The target is a virion structural protein from Agricanvirus.

Target sequence: MKQVAANVNVLSVDYRFGAKQMETYAKFITDALTAGRKVFIYADKEARAKVNELFPNVLGQEVMEKVLVRAYPISELTAVNVGRGMSNMSAIFISETGRYTDLITKTFSVVTGHDALIVECSEVVA

Starting binder: SELARKLDSLQDRLVALANEVRNDPAATYEDLKAKAAALADEIERLGAEVEATTDPDKSWYRFQVAMSRVVIRIIFRLLRERFGPDPLFERMLQ

Predicted structure:
Amino acid sequence: MKQVAANVNVLSVDYRFGAKQMETYAKFITDALTAGRKVFIYADKEARAKVNELFPNVLGQEVMEKVLVRAYPISELTAVNVGRGMSNMSAIFISETGRYTDLITKTFSVVTGHDALIVECSEVVA
Amino acid sequence: SELARKLDSLQDRLVALANEVRNDPAATYEDLKAKAAALADEIERLGAEVEATTDPDKSWYRFQVAMSRVVIRIIFRLLRERFGPDPLFERMLQ
């Protein structure tokens, strides 16, 4: 895992939902919830399906009820709500490509009290 | 495309302004406010251009606009923290 800004880490993976990756996601989420942070998972349609399928088995249903799974890319309404009053947010960004990493890094580099885990898959999905 | 370049440049300028508000003690209230207002106007102009485009990458451009709106709101929050309330800051933070 590589820190690319004060509160932004990039996890480069061959597979987005392997057992090792799921341990990393579970630790990030659990740590964030224990610290009282709001937790978001931003994922594309295919990744969201996998999150809903797999994460309850790893985290348990009670933890998953506290996590907000949102569309990726973020809708305009979601971005406005993030900007308006989200204090202390932890976000995981899961995508088939690394095209979002630079933009997310730049955005989160200027927020205090927020952190992000960006998941980059090294294999390109057409 | 030219729209993609404009949006990338916009994001870089937004991050630079946020850092200036936070870290440059010599920057003046009126200069930083003017820069923030100009960038806020540019975000909305580019947002309208994105909504009008037929480019296949429209969803990507919408994402870039959305993240720009996050940063500009952070900029106005930082301005309010540093310089106190202002009608512009309160309007932008609603």
């Amino acid at each position: 895992m590589k820190q690319v800004a004060a509160n932004v880490n990039v996890l480069s993976v061959d597979y987005r939902f392997g057992a090792k990756q799921m341990e990393t996601y579970a630790k990030f989420i659990t740590d964030a919830l224990t610290a009282g942070r709001k937790v978001f998972i931003y994922a594309d349609k295919e990744a969201r399906a996998k999150v809903n399928e797999l994460f309850p088995n790893v985290l348990g249903q009670e933890v998953m009820e506290k996590v907000l799974v949102r569309a990726y890319p973020i809708s305009e309404l979601t971005a406005v709500n993030v900007g308006r009053g989200m204090s202390n947010m932890s976000a995981i960004f899961i995508s088939e490509t690394g095209r979002y990493t630079d933009l997310i890094t730049k955005t989160f580099s200027v927020v205090t009290g927020h952190d992000a885990l960006i998941v980059e898959c090294s294999e390109v999905v057409a | 495309s030219e729209l993609a370049r404009k949006l990338d440049s916009l994001q870089d300028r937004l991050v630079a302004l946020a850092n200036e508000v936070r870290n440059d003690p010599a920057a003046t209230y009126e200069d930083l406010k003017a820069k923030a207002a100009a960038l806020a106007d540019e975000i909305e102009r580019l947002g309208a251009e994105v909504e009008a485009t037929t480019d296949p990458d429209k969803s990507w451009y919408r994402f870039q606009v959305a993240m720009s709106r996050v940063v500009i709101r952070i900029i106005f929050r930082l301005l309010r923290e540093r310089f106190g309330p202002d009608p512009l800051f309160e309007r932008m933070l609603q």

Every structure and binding outcome here comes from a computed prediction, not a measurement.

Trial 1 evaluates A to F at position 18 of the binder, which badly hurts predicted binding. In the starting design, A18 sits on the first helix and rests against the target's V110. The variant cannot be placed reliably on the target, perhaps because a ring does not fit where a methyl group did. The starting design remains the parent, the best design so far and the base for the next trial.

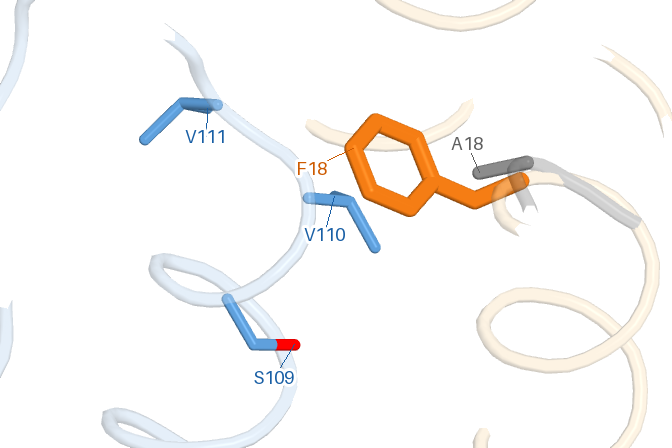
A to F at position 18, laid onto the parent's pose, with the old side chain gray, the new one orange and target S109, V110 and V111 blue. Throughout, dashed lines are the polar contacts of just the one model drawn; a bond that most other predictions lack is treated as absent in the text.

Trial 2 combines A to I at position 18, W to D at position 60 and F to M at position 63. The bottom line is much poorer predicted binding. On the parent's third helix, W60 lies against target R99 and Y100, while F63 fills a largely hydrophobic patch including target I74, Y100 and L103. No dependable complex emerges. Losing both aromatic side chains could be responsible, as could crowding target V110, and the parent stays.

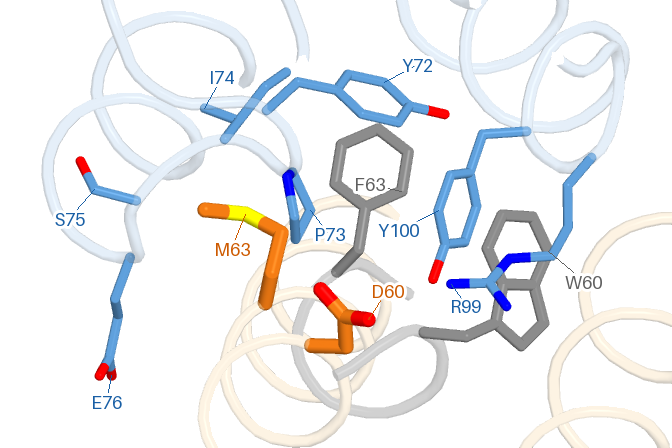
F to M at position 63 and W to D at position 60, near target I74, R99 and Y100.

Once trial 3 puts W to F at position 60 into the sequence, affinity is predicted to be higher. F60 lies against target R99 and Y100, just as the tryptophan did. An aromatic face suits both arginine and tyrosine, and the smaller ring may settle more easily, though the unchanged partners don't explain the gain. This variant becomes the parent.

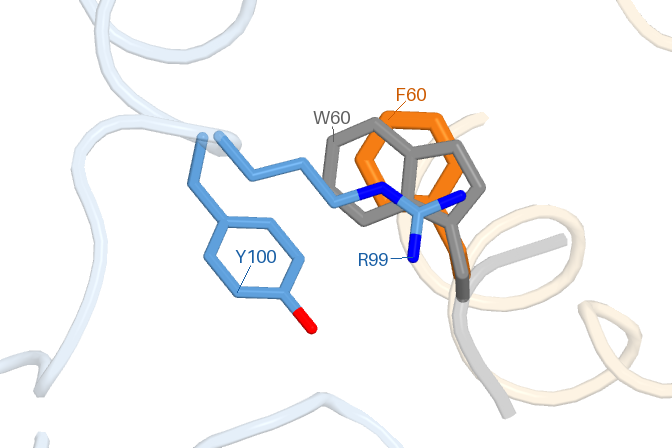
W to F at position 60, beside target R99 and Y100.

Trial 4 makes V to E at position 15, and modelled binding is sharply down against the parent. V15, on the first helix, nestles against target K106 and V110, whereas the variant finds no convincing placement. A glutamate near a lysine sounds attractive, but this spot probably needs a nonpolar group to cover V110 and the lysine's hydrocarbon stem. The valine stays.

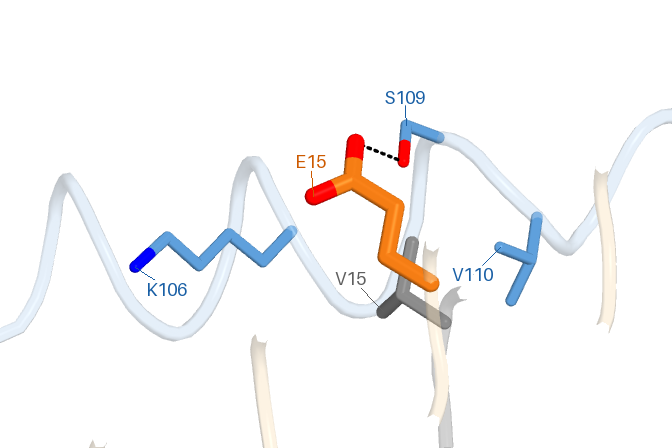
V to E at position 15, with target K106, S109 and V110.

In trial 5, the binder is altered by D to Q at position 57, S to M at position 59 and Q to R at position 64. Its predicted grip is greatly loosened. The parent's loop residue D57 forms a salt bridge with target R99. On the binder's third helix, Q64 touches target L103 and S59 has no lasting partner. The variant's position is uncertain, but removing an acid and adding a base near R99 plausibly works against it. None of these changes is kept.

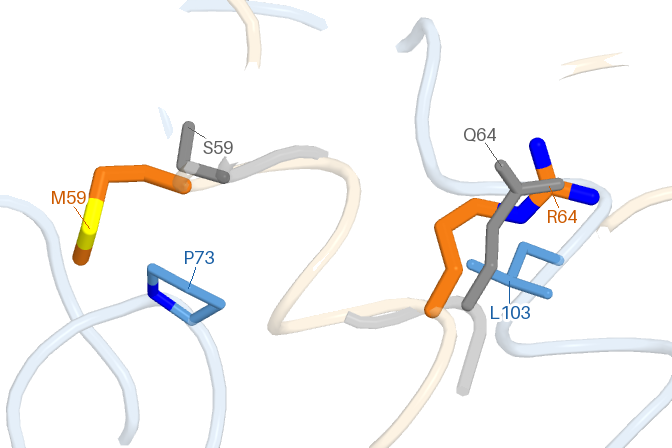
Q to R at position 64 and S to M at position 59, with target P73 and L103.

With D to K at position 12 in trial 6, the binder's modelled hold loosens greatly. D12, on the first helix, pairs with the positive charge of target K106, which the new lysine only grazes. An attraction has presumably become a repulsion, and added packing between binder R22 and target V110 does not compensate. D12 is retained.

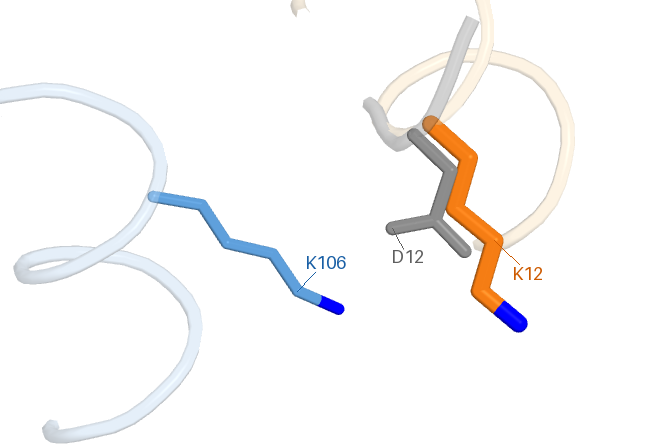
D to K at position 12, next to target K106.

Trial 7 tests Q to E at position 11, which hurts predicted binding. Q11, also on the first helix, leans on target L103 and hydrogen bonds to T107. Glutamate keeps the L103 contact but trades the hydrogen bond for a salt bridge with target K106, while binder F63 loses touch with target Y72. The new bridge may add little because K106 already has a partner in binder D12. The parent stands.

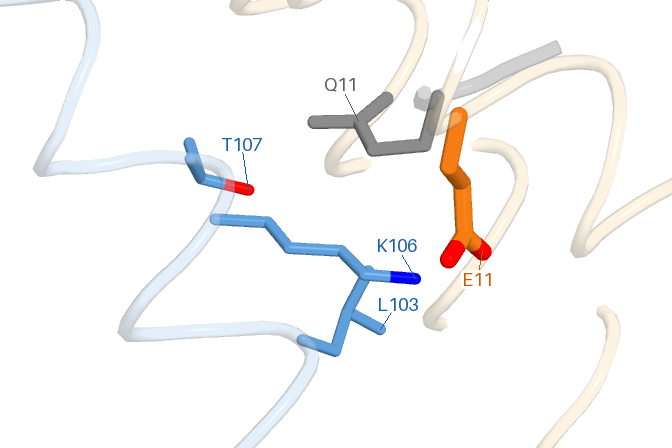
Q to E at position 11, with target L103, K106 and T107.

The verdict on trial 8, Q to R at position 64 alone, is far poorer predicted binding. Glutamine rests on target L103, but the arginine variant yields no trustworthy complex and is dropped. A long, positive side chain probably sits badly against a leucine with target R99 and K106 nearby. This change could account for trial 5 by itself, though that does not clear the other two.

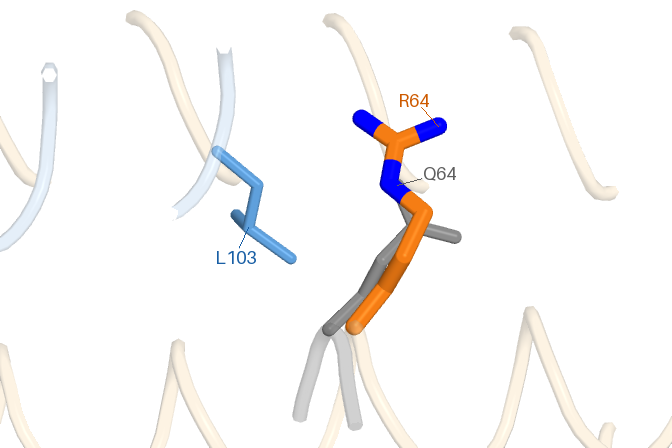
Q to R at position 64, beside target L103.

Once D to E at position 12 is in place for trial 9, expected affinity is lower. Both acids form the salt bridge with target K106, so the contacts offer no explanation. The longer glutamate may simply cost more to hold still. The loss is smaller than with lysine, suggesting that charge matters most and length next. Aspartate stays.

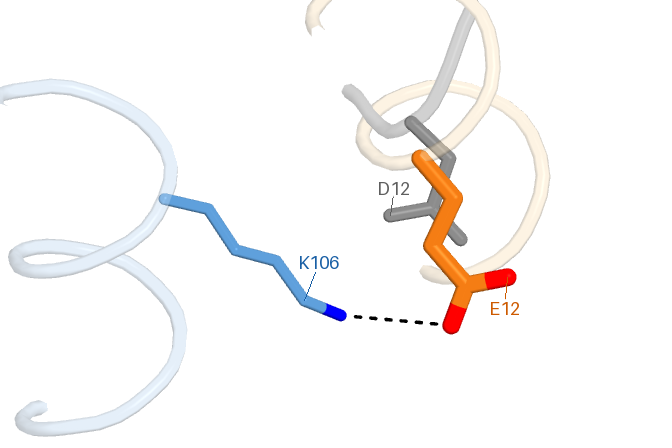
D to E at position 12, alongside target K106.

Trial 10 brings R to F at position 22, F to Y at position 60 and M to F at position 67, and computed binding is far below the parent's. R22, on the binder's first helix, hydrogen bonds to target T112 and the backbone of V110, which a phenylalanine side chain cannot do. Binder F60 meets target R99 and Y100, and binder M67 meets target L103 and T107. With no reliable structure for the variant and no change isolated, the blame cannot be assigned. The set is discarded.

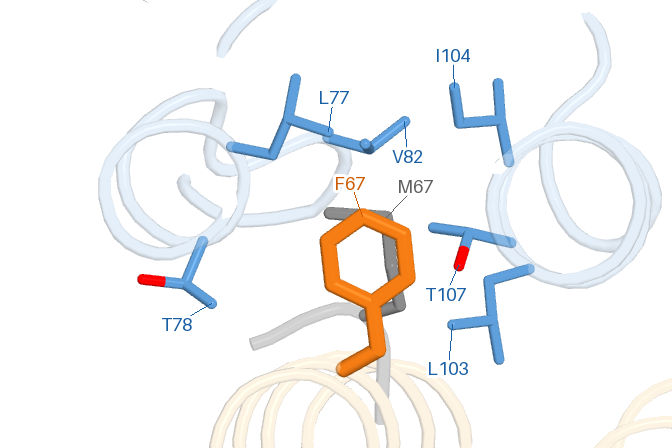
M to F at position 67, among target T78, V82, L103 and T107.

Trial 11 alters the binder by Q to F at position 11, F to E at position 60 and A to Y at position 66. Its modelled grip is much weaker, with no settled arrangement on the target. The changes remove the amide that bonds to target T107 and the ring that lies on R99 and Y100. They also put a bulky group on the third helix where A66 only brushes target I74 and A79. Any of these could hurt, and the parent is kept.

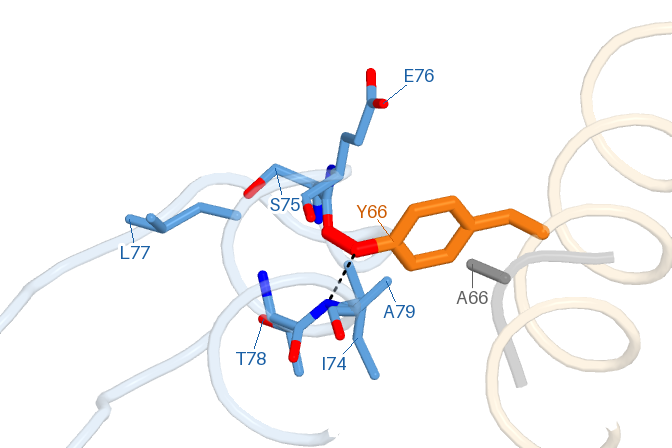
A to Y at position 66, with the target stretch from I74 to A79.

With R to I at position 73 in trial 12, the predicted hold is essentially unchanged. The arginine, on the third helix, touches target G83, and isoleucine adds contact with V80 and R84. That wider footprint brings no clear benefit, which suggests a tolerant position at the edge of the interface. The change is not carried forward.

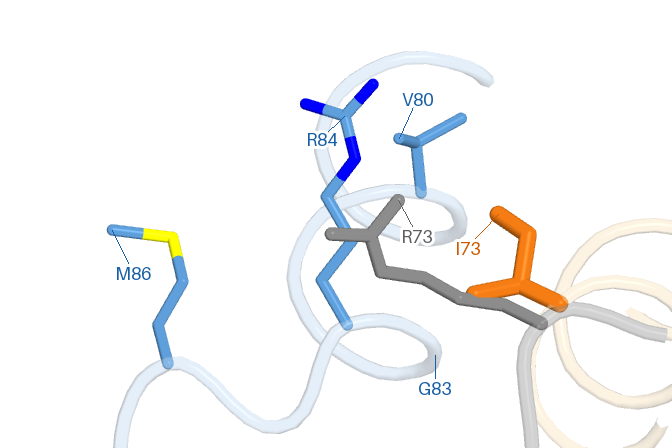
R to I at position 73, near target V80, G83, R84 and M86.

Trial 13 evaluates A to M at position 18, D to E at position 57 and R to Q at position 62, which together severely hurt predicted binding. Binder M18 still touches target V110, binder E57 preserves the bridge to target R99, and position 62 has no consistent partner either way. Binder R22, A66 and V70 even gain contacts, so the loss has no obvious source. Extra bulk at position 18 would fit trials 1 and 2, but it is not isolated here. The parent stays.

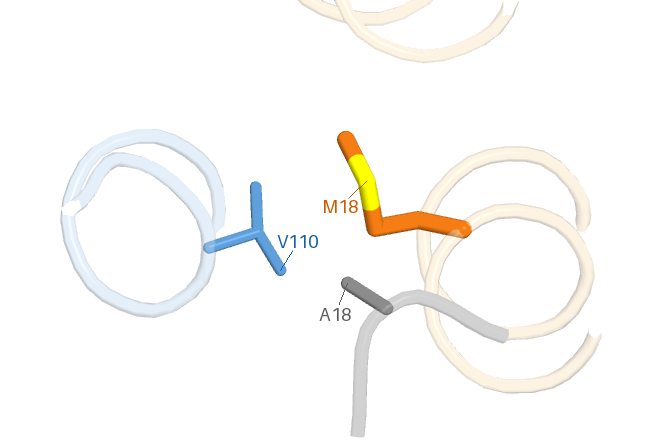
A to M at position 18, beside target V110.

Trial 14 combines F to L at position 63, R to K at position 69 and V to M at position 71, all on the third helix. The upshot is improved predicted binding. L63 keeps target I74, Y100 and L103 but gives up Y72, L77 and I104. Binder K69 lets go of target A79, and binder M71 covers target T107 and V110 as valine did. Binder Q11 and V15 lose contacts too, so the gain is hard to read from contacts alone. The new side chains may fit together better, but none can be credited individually. All three enter the new parent.

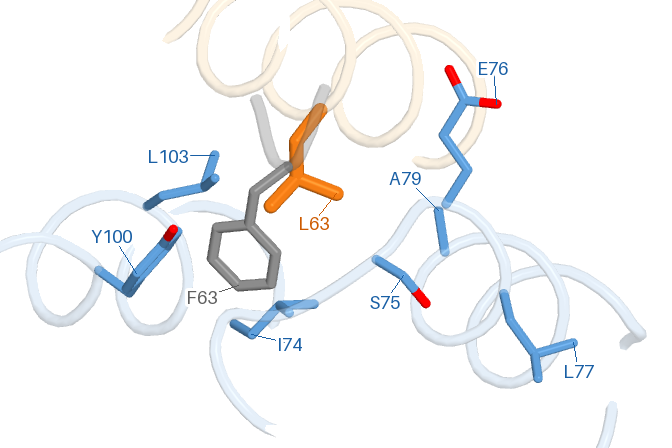
F to L at position 63, with target I74, L77, Y100 and L103.

Once trial 15 introduces M to F at position 67, predicted affinity is higher. On the third helix, methionine touches target T78, A79, L103 and T107, and the ring keeps these while also reaching target I74. Binder V15 regains target V110, binder L63 picks up target E76, and both L63 and Q64 leave target L103. A broad, rigid side chain seems to fill this space between target helices better, and the variant becomes the parent. The same change appeared in trial 10, so that loss probably came from its companions or the different parent.

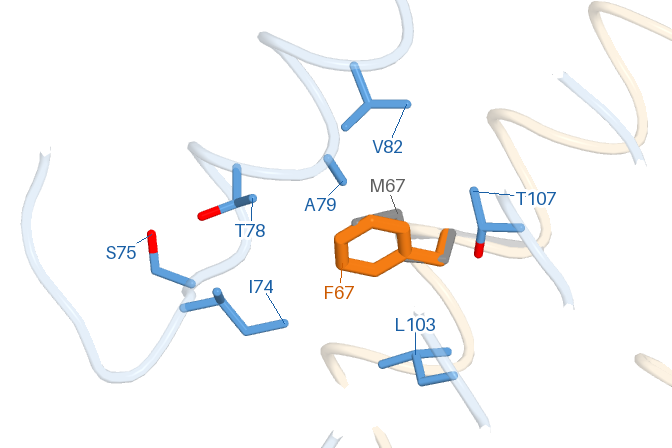
M to F at position 67, among target I74, T78, A79, L103 and T107.

Trial 16 makes F to L at position 67, and modelled binding is down against the parent. Leucine holds on to target T78, A79 and L103 but misses I74 and T107. Binder L63 and Q64 return to target L103, while their and V15's recent arrangement is undone, with the V15 contact to target V110 and the L63 contact to target E76 both lost. Leucine is suitably greasy but apparently too small to span the site, so F67 stays.

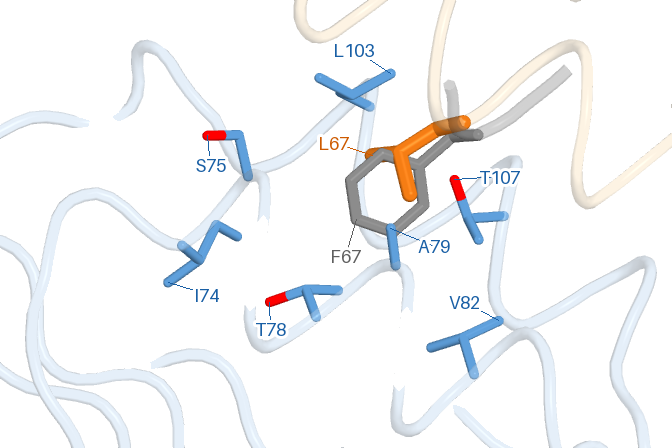
F to L at position 67, with target I74, T78, A79, L103 and T107.

In trial 17, the binder is altered by R to F at position 77, and its predicted grip is loosened. R77, on the third helix, has no stable target partner in the parent. The ring finds target V82, but binder V15 loses its packing against target V110, as does binder R22 against target T112. The new contact may tilt the binder at the first helix's expense. The arginine is kept.

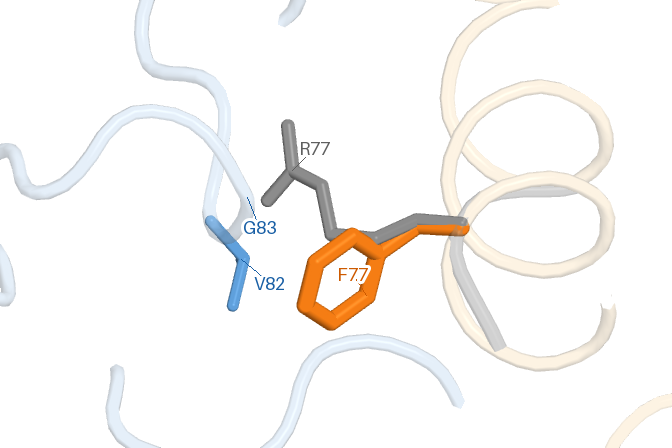
R to F at position 77, with the old binder laid onto the new pose, near target V82 and G83.

With F to V at position 67 in trial 18, the computed hold loosens greatly. Valine reaches only target L103 and T107, abandoning I74, T78 and A79. Binder M71 also loses target T107, and binder L63 swaps target E76 for L103. The drop is steeper than with leucine, as expected if this site rewards a side chain large enough to touch both walls.

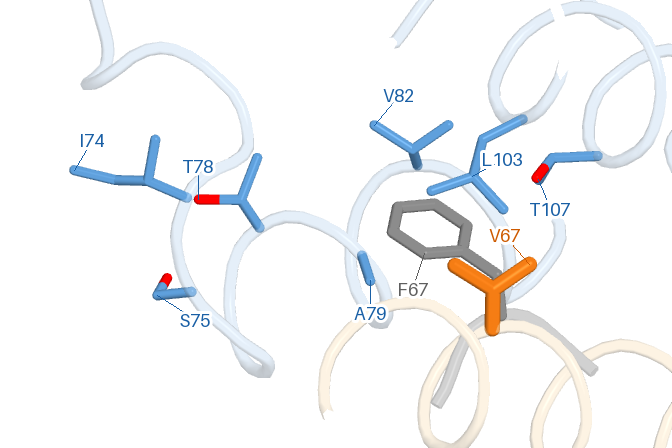
F to V at position 67, with target I74, T78, A79, L103 and T107.

The best design overall comes from trial 15 and is predicted to bind far better than the start. It carries F60, L63, F67, K69 and M71.

Final binder: SELARKLDSLQDRLVALANEVRNDPAATYEDLKAKAAALADEIERLGAEVEATTDPDKSFYRLQVAFSKVMIRIIFRLLRERFGPDPLFERMLQ

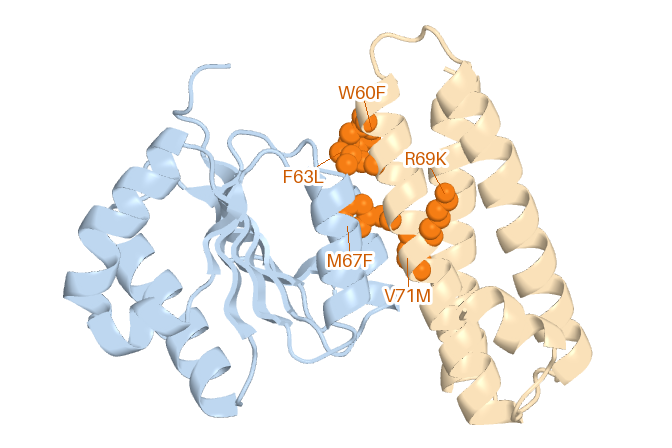
The whole final complex, with the target pale blue, the binder pale orange and side chains that differ from the start as orange spheres.

For this target, the predictions favor a hydrophobic face on the binder's third helix. At its center, position 67 does best with phenylalanine, which spans from target I74, T78 and A79 to L103 and T107. Position 60 prefers phenylalanine to tryptophan against target R99 and Y100. Binder L63 and M71, favored as a set with K69, extend this face along with binder V70 and I74. On the first helix, a nonpolar V15 and a small A18 cover target V110.

Around that core, the predictions favor acids facing the target's positive charges, with binder D12 at K106 and binder D57 at R99, while binder R22 supplies hydrogen bonds to target T112 and the V110 backbone. They disfavor bulk at position 18, acids at 11 and 15, positive charge at 12 and 64, smaller side chains at 67, and a ring at 77 that gains an outlying contact while others slip away.